# Shaping a minibinder against a Bacillus VaFE repeat protein

The target is the VaFE repeat-containing surface-anchored protein from the Bacillus cereus group.

Target sequence: THADIEDKGQTVKFVKPAVQTTATDEADGTKELHTTKSVTIQDNVKYENLVVGKAYTVKGKLMDKATNQPLLVDGKEVVKEAKLVPTEANGSITLDFTLDASKLQGKEVVVFEDLLYEGNVVAVHADIEDKGQTVKFVDP

Starting minibinder: NPEREIARILRDVQKDVEQALMNGDRARAKRLLEDAAARGANLGYRLEYPGSSDINEIDRYLDRLQ

All structures and outcomes here are computed, not measured by experiment.

## The helices and the pairing strand

The first variant changes the binder's isoleucine 6 to phenylalanine and leucine 65 to alanine. Ile6, in helix 1, rests on the target's Phe14, and Leu65, in helix 3, on its Ile5 and Gln10. With these mutations, the binder is predicted to bind more strongly, and it becomes the baseline. Phe6 still meets target Phe14, while Ala65 makes no lasting contact. The binder's Tyr45, Leu47 and Pro50 gain contacts, which may explain the improvement, although its Gln14 loses a hydrogen bond.

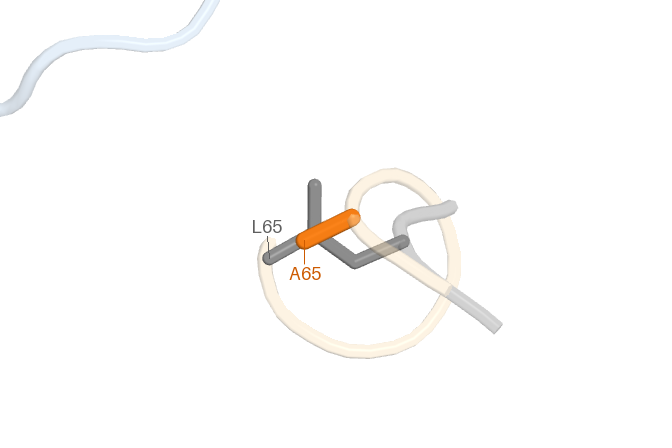
Leucine 65 to alanine, with the old binder laid onto the new pose, the old side chain gray and the new orange; target residues, blue elsewhere, are too distant to draw. Here and below, any dashes link polar atoms that lie close in one sampled model; the description keeps to bonds found in a majority of the models.

Next come glutamine 14 to lysine and leucine 47 to histidine. Gln14, in helix 1, grazes the target's Gln10 and Val12, while Leu47, on the binder's strand, lies against target Val12, Lys13 and Phe14. Taken together, the mutations appear to strongly disfavor predicted binding. No reliable bound arrangement emerges, possibly because polar histidine suits this greasy patch poorly.

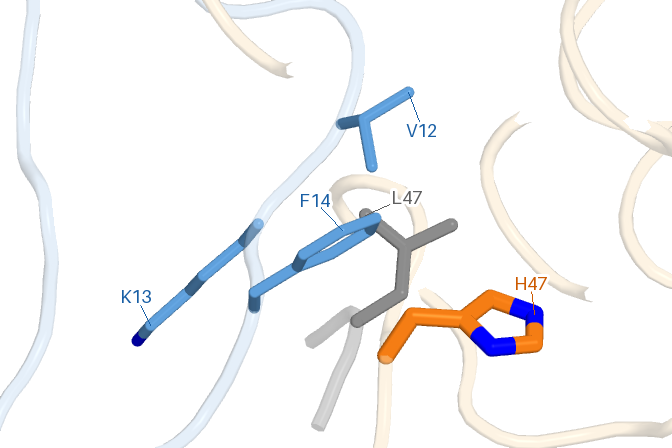
Leucine 47 to histidine, with target Val12, Lys13 and Phe14.

On the same strand, a variant changes arginine 46 to lysine and glutamate 48 to arginine. The old residues pair backbone to backbone with the target's Val15 and Lys13 respectively, and Glu48 also forms a salt bridge with that lysine. This pair is flagged for a large predicted affinity loss. The binder cannot be placed with confidence; a likely factor is that Arg48 turns charge attraction into repulsion.

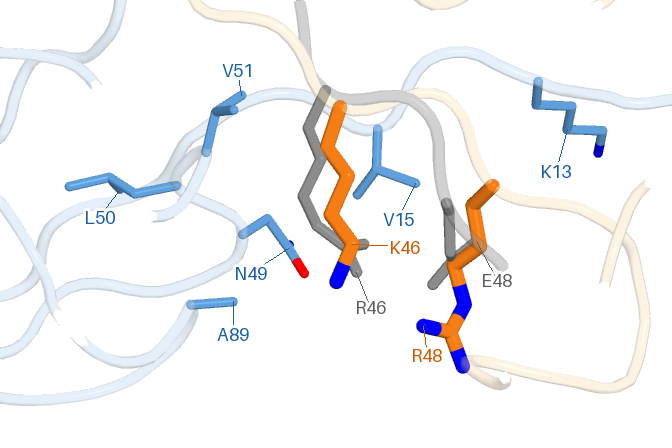
Arginine 46 to lysine and glutamate 48 to arginine, with target residues including Lys13 and Val15.

Arginine 46 to valine then accompanies alanine 65 to leucine. Arg46 touches the target's Val15, Asn49, Leu50 and Ala89, while Ala65 has no steady partner. In the modelled complex, this variant binds more favorably than the baseline and replaces it. The pose shifts: Val46 keeps the backbone bond to target Val15 but now meets Pro17, Val51 and Tyr117, and the binder's Gly44 gains a hydrogen bond to target Lys16. Leu65 only brushes target Thr1. Valine's preference for strands and nonpolar neighbors plausibly helps, though its effect is not isolated.

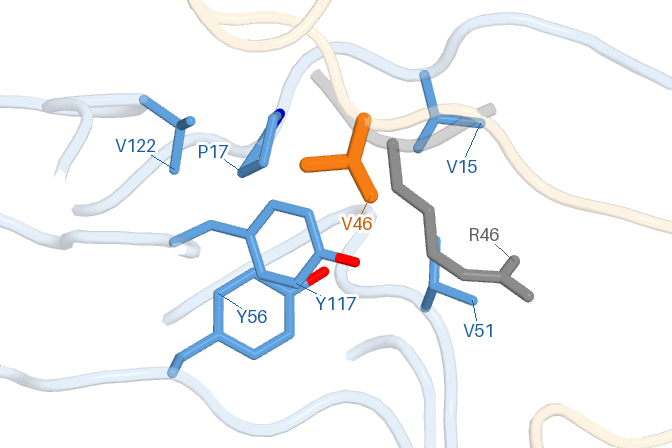
Arginine 46 to valine, the old binder laid onto the new pose, with target residues including Pro17, Val51 and Tyr117.

## Around the target's Val12 and Phe14

The next mutations are tyrosine 45 to arginine and leucine 47 to phenylalanine. Tyr45, in the loop before the strand, leans on the target's Phe14 and Lys16, and Leu47 covers its Val12 through Phe14. So altered, the binder is expected to bind far less strongly. The pose moves, leaving Arg45 without a steady partner and Phe47 just skimming target Val12, which suggests that the hydrophobic fit has come apart.

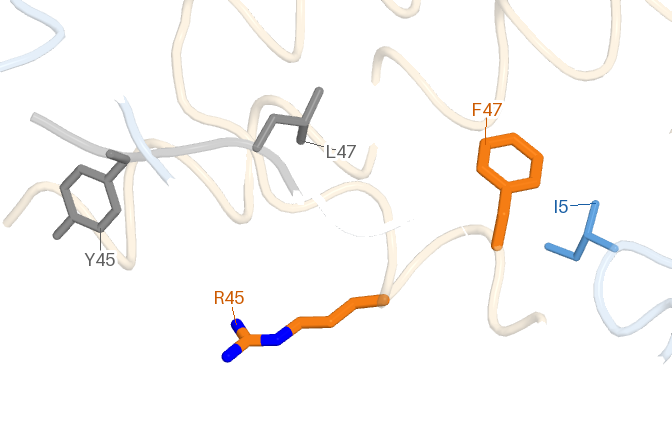
Tyrosine 45 to arginine and leucine 47 to phenylalanine, the old binder laid onto the new pose, with target Ile5.

Leucine 47 to histidine returns, now with proline 50 to asparagine. Pro50 follows the strand and lies along the target's Gly9 through Val12, beside the patch under Leu47. Jointly, these mutations appear to weigh heavily against binding in the prediction. In a shifted pose, Asn50 hydrogen-bonds to target Gln10 and Thr11, and the His47 backbone to target Lys54, but His47 leaves target Val12 and Lys13. The new polar bonds apparently cannot repay the lost packing.

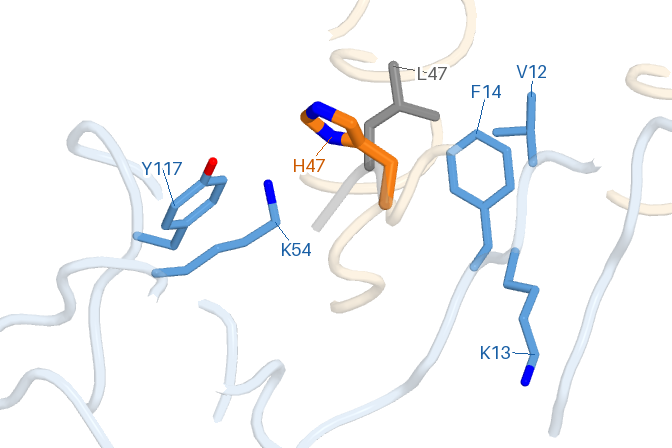
Leucine 47 to histidine, with target Val12, Lys13, Phe14, Lys54 and Tyr117.

Another variant takes phenylalanine 6 to tryptophan and arginine 64 to alanine. Phe6 contacts the target's Phe14, and Arg64, in helix 3, its Gln10. The prediction flags a steep drop in affinity. No dependable complex is found, so crowding by tryptophan and loss of the arginine contact both remain possible causes.

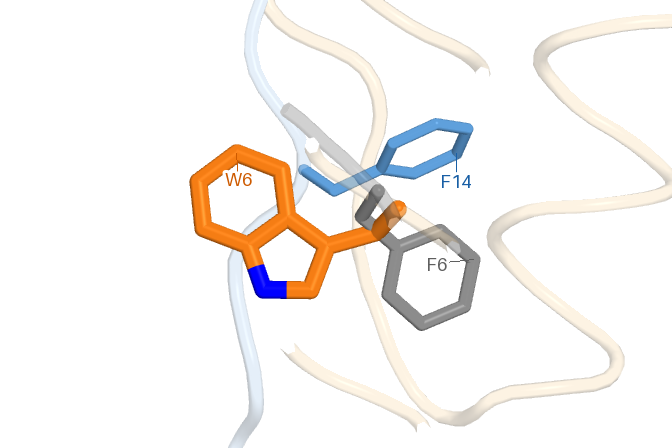
Phenylalanine 6 to tryptophan, laid onto the baseline pose, with target Phe14.

Glycine 44 to lysine is paired with glutamine 66 to methionine. Gly44, in a loop, bonds through its backbone to the target's Lys16, while the terminal Gln66 has no regular contact. As modelled, the variant binds far less favorably than the baseline. Its placement is uncertain. The loop may need glycine's backbone freedom, and lysine could also repel target Lys16.

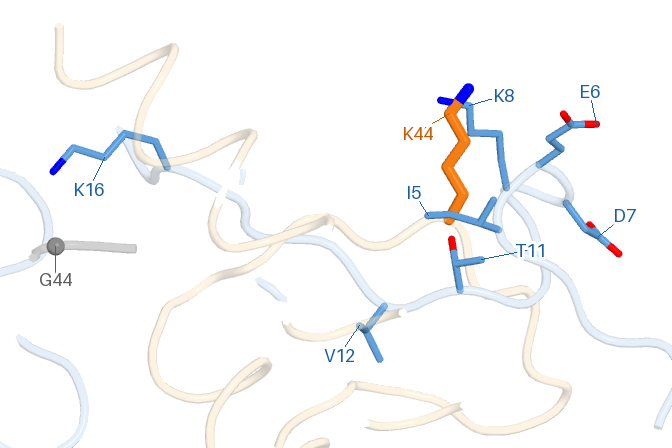
Glycine 44 to lysine, laid onto the baseline pose, with target residues including Val12 and Lys16.

## Toward the target's Tyr117 and Asn120

Now glutamine 14 goes to methionine and alanine 41 to valine. Gln14 touches the target's Val12, and Ala41, in helix 2, its Asn120. Edited this way, the binder is predicted to bind much more weakly. It finds no convincing pose. Branched valine tends to suit helices poorly, but no contacts are available to settle the cause.

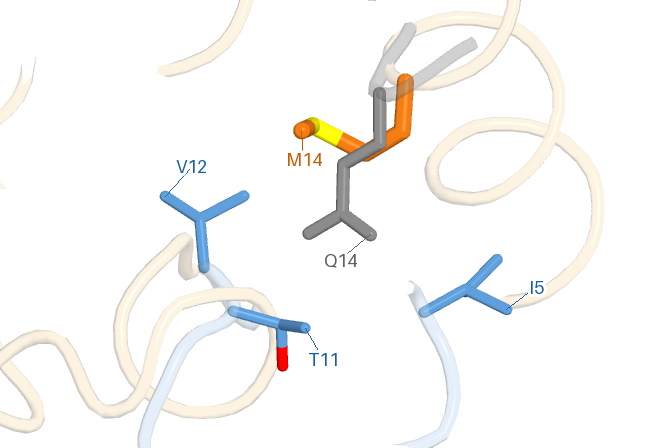
Glutamine 14 to methionine, laid onto the baseline pose, with target Ile5, Thr11 and Val12.

The following variant changes tyrosine 45 to isoleucine and valine 46 to isoleucine. Tyr45 lies on the target's Phe14 and Lys16, and Val46 on its Pro17, Val51 and Tyr117. In combination, the mutations appear to sharply disfavor computed binding. Ile45 keeps the same partners and Ile46 reaches target Tyr56 and Val122, but the binder's Leu47 lifts off target Val12 and Lys13. The strand may be seated less well.

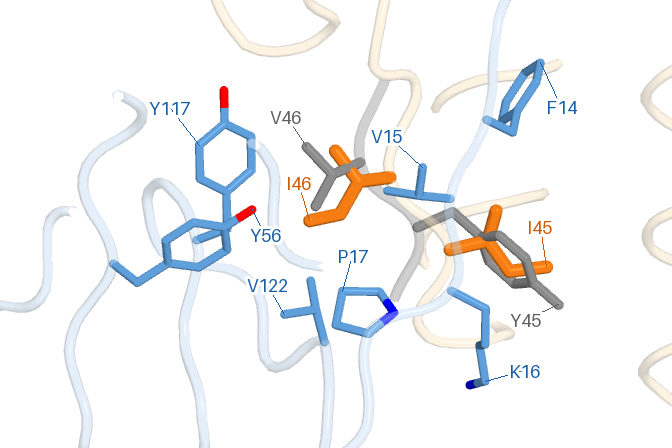
Tyrosine 45 and valine 46 each to isoleucine, with target residues including Phe14, Lys16 and Tyr117.

Valine 46 to isoleucine recurs alongside tyrosine 49 to phenylalanine, at a loop position touching the target's Val12. The forecast here is little or no change in affinity, so the baseline stays. Ile46 adds contacts with target Val15, Lys54 and Val122, Phe49 stays on target Val12, and the binder's Glu48 loses its salt bridge. Gains and losses may cancel. Isoleucine thus seems tolerable at 46, casting suspicion on Ile45 in the previous variant.

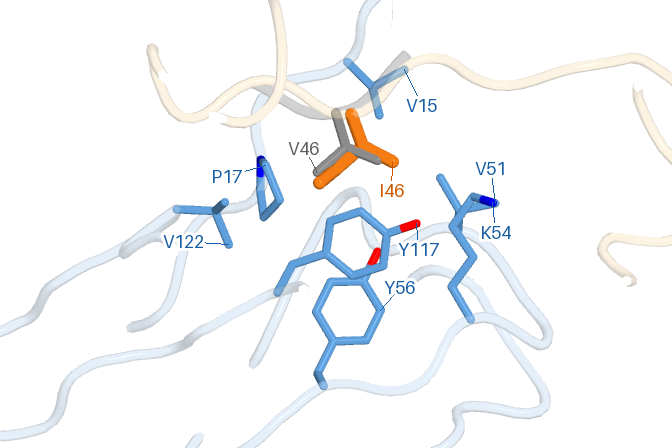
Valine 46 to isoleucine, with target residues including Pro17, Val51, Tyr117 and Val122.

Next, phenylalanine 6 to isoleucine joins alanine 41 to asparagine. Phe6 sits against the target's Phe14, and Ala41 against its Asn120. In the computed complex, this variant binds far more favorably and becomes the baseline. Asn41 spans target Tyr117 and Asn120, while the binder's Ile9 joins Ile6 on target Phe14. A longer polar side chain at 41 and a closer fit of helix 1 could both contribute.

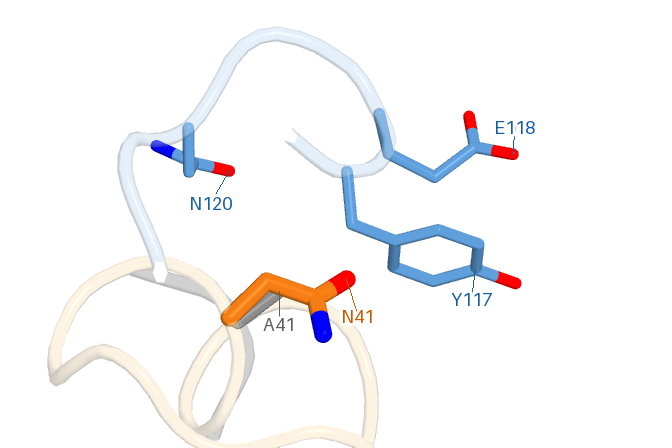
Alanine 41 to asparagine, with target Tyr117, Glu118 and Asn120.

Glycine 40 to leucine comes with valine 46 to lysine. Gly40, in helix 2, lightly contacts the target's Phe14, and Val46 nestles among its Pro17, Val51, Lys54 and Tyr117. With both changes, the binder is expected to hold the target far less tightly. No trustworthy pose results. Leucine may lack room, and lysine would bring charge into a largely nonpolar site beside target Lys54.

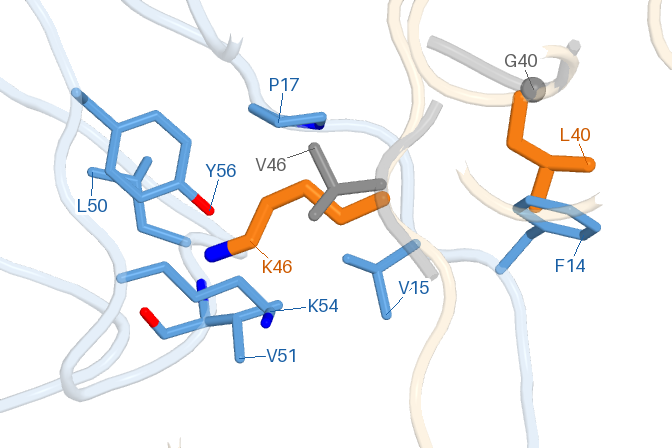
Glycine 40 to leucine and valine 46 to lysine, laid onto the baseline pose, with target residues including Phe14, Val51 and Lys54.

Another variant changes aspartate 12 to histidine and asparagine 41 to arginine. Asp12, in helix 1, has no steady contact, while Asn41 meets the target's Tyr117 and Asn120. As a pair, the mutations appear about neutral for predicted binding and are not kept. His12 remains unengaged. Arg41 adds a salt bridge to target Glu118 and a hydrogen bond to Asn120, gains perhaps offset by the cost of ordering a long, well-hydrated side chain.

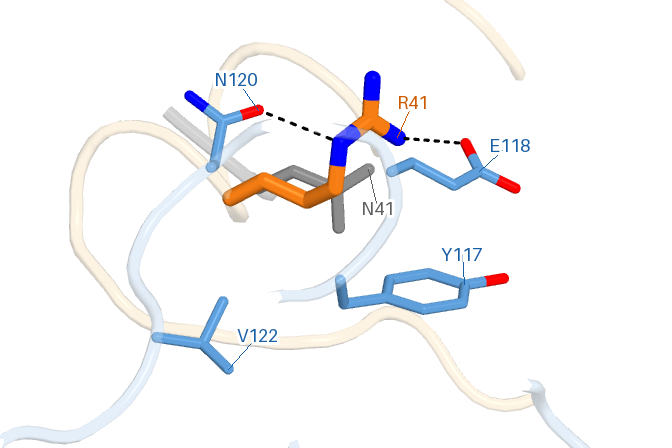
Asparagine 41 to arginine, with target Tyr117, Glu118, Asn120 and Val122.

## The hydrophobic center and its rim

Leucine 10 to valine is combined with glycine 44 to phenylalanine. Leu10 reaches from helix 1 to the target's Val12, Lys13 and Phe14, and Gly44 bonds to its Lys16. The variant is flagged for a large loss of computed affinity. Its binding position is unresolved. Valine may be too short, or the loop may again miss its glycine.

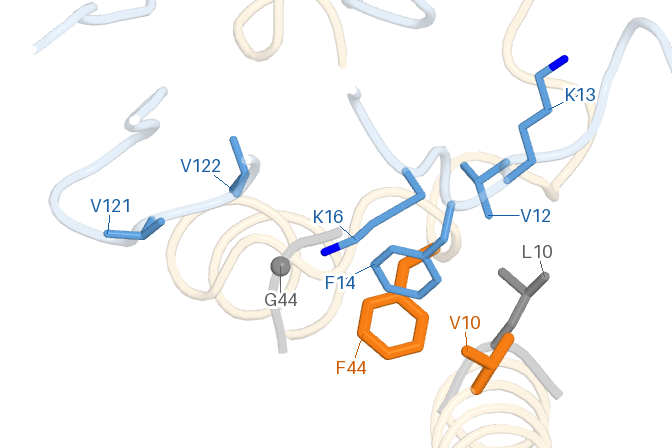
Leucine 10 to valine and glycine 44 to phenylalanine, laid onto the baseline pose, with target residues including Val12, Phe14 and Lys16.

Then come tyrosine 45 to phenylalanine and leucine 47 to tyrosine. Between them, the old residues cover the target's Val12, Lys13, Phe14 and Lys16. In the modelled complex, the variant binds far less favorably than the baseline. Both positions keep their partners, and only the binder's Tyr61 loses touch with target Thr11, so the contacts do not explain a drop this large.

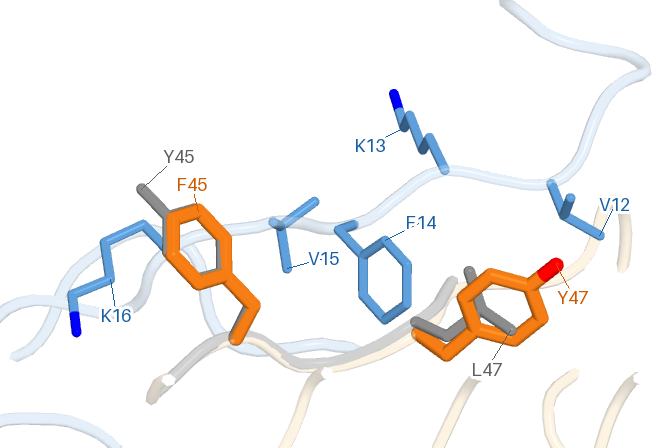
Tyrosine 45 to phenylalanine and leucine 47 to tyrosine, with target Val12 through Lys16.

Isoleucine 6 to methionine accompanies asparagine 41 to leucine. Ile6 touches the target's Phe14, and Asn41 its Tyr117 and Asn120. Carrying these mutations, the binder is predicted to bind much less strongly. No clear pose emerges. Leucine cannot offer hydrogen bonds to this polar rim, and flexible methionine may fit less snugly; either could be responsible.

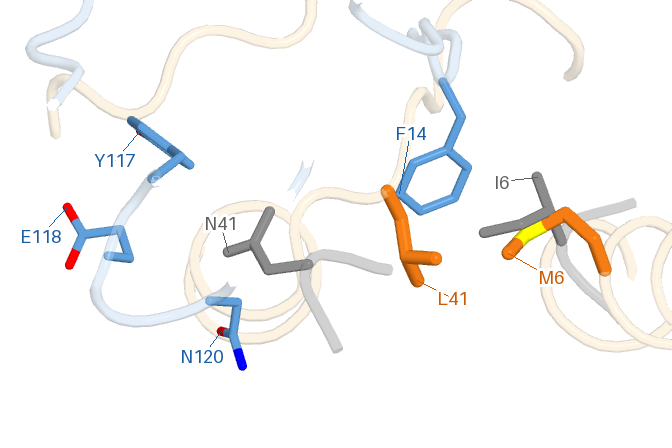
Isoleucine 6 to methionine and asparagine 41 to leucine, laid onto the baseline pose, with target Phe14, Tyr117, Glu118 and Asn120.

On the strand, leucine 47 goes to aspartate and glutamate 48 to glutamine. Leu47 covers the target's Val12 through Phe14, while Glu48 touches its Val51 and pairs with its Lys13. Together, the mutations appear highly unfavorable for predicted binding. The complex cannot be modelled reliably, plausibly because a charge lands on the hydrophobic patch just as the neighboring salt bridge disappears.

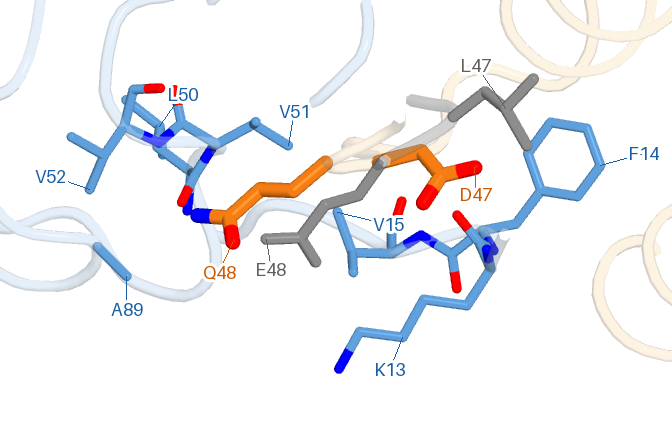
Leucine 47 to aspartate and glutamate 48 to glutamine, laid onto the baseline pose, with target residues including Lys13, Phe14 and Val51.

Asparagine 41 to histidine is paired with leucine 47 to tyrosine. Asn41 rests on the target's Tyr117 and Asn120, and Leu47 on its Val12 through Phe14. The prediction flags a large affinity loss. His41 keeps both partners, but Tyr47 leaves target Lys13, and the binder's Pro50 and Tyr61 also lose contacts. Both Tyr47 variants fare badly, suggesting that the ring fits poorly here.

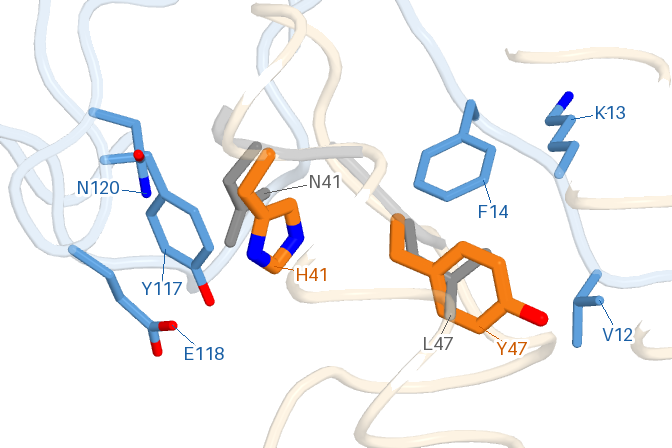
Asparagine 41 to histidine and leucine 47 to tyrosine, with target residues including Val12, Phe14, Tyr117 and Asn120.

## The interface as a whole

The best design overall is the baseline made by phenylalanine 6 to isoleucine and alanine 41 to asparagine. Positions 6 and 65 have reverted, so it differs from the start only by Asn41 and Val46. It is predicted to bind far better than the start, with a confidently modelled interface.

Final sequence: NPEREIARILRDVQKDVEQALMNGDRARAKRLLEDAAARGNNLGYVLEYPGSSDINEIDRYLDRLQ

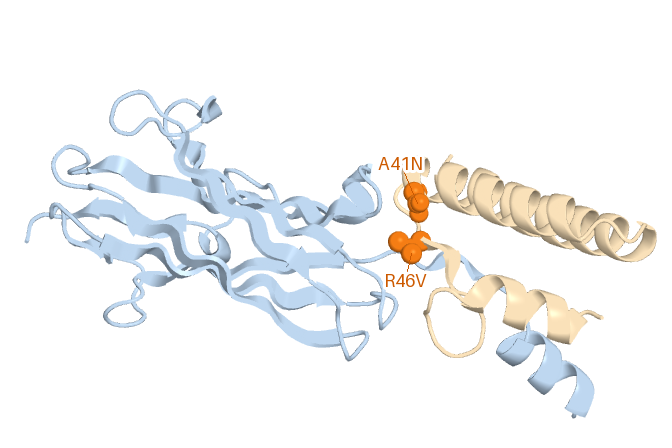
The whole final complex, target pale blue and binder pale orange, with side chains that differ from the start as orange spheres.

The predictions favor a binder strand whose positions 46 and 48 pair with the backbone of the target's Val15 and Lys13. Around it, the binder's Ile6, Ile9, Leu10, Tyr45 and Leu47 enclose target Phe14, while its Tyr49, Pro50 and Tyr61 cover target Val12. The preferred side chains are leucine at 47, a branched hydrophobic one such as valine at 46, glutamate at 48, tyrosine at 45 and glycine at 44. At 41, facing target Tyr117 and Asn120, polar asparagine is favored and arginine seems tolerated.

Because mutations come in pairs, what to avoid is an inference. The predictions argue most consistently against aromatic, polar or charged replacements for Leu47. They also disfavor variants with lysine at 46, valine or leucine at 41, a bulky residue at 44, or no negative charge at 48.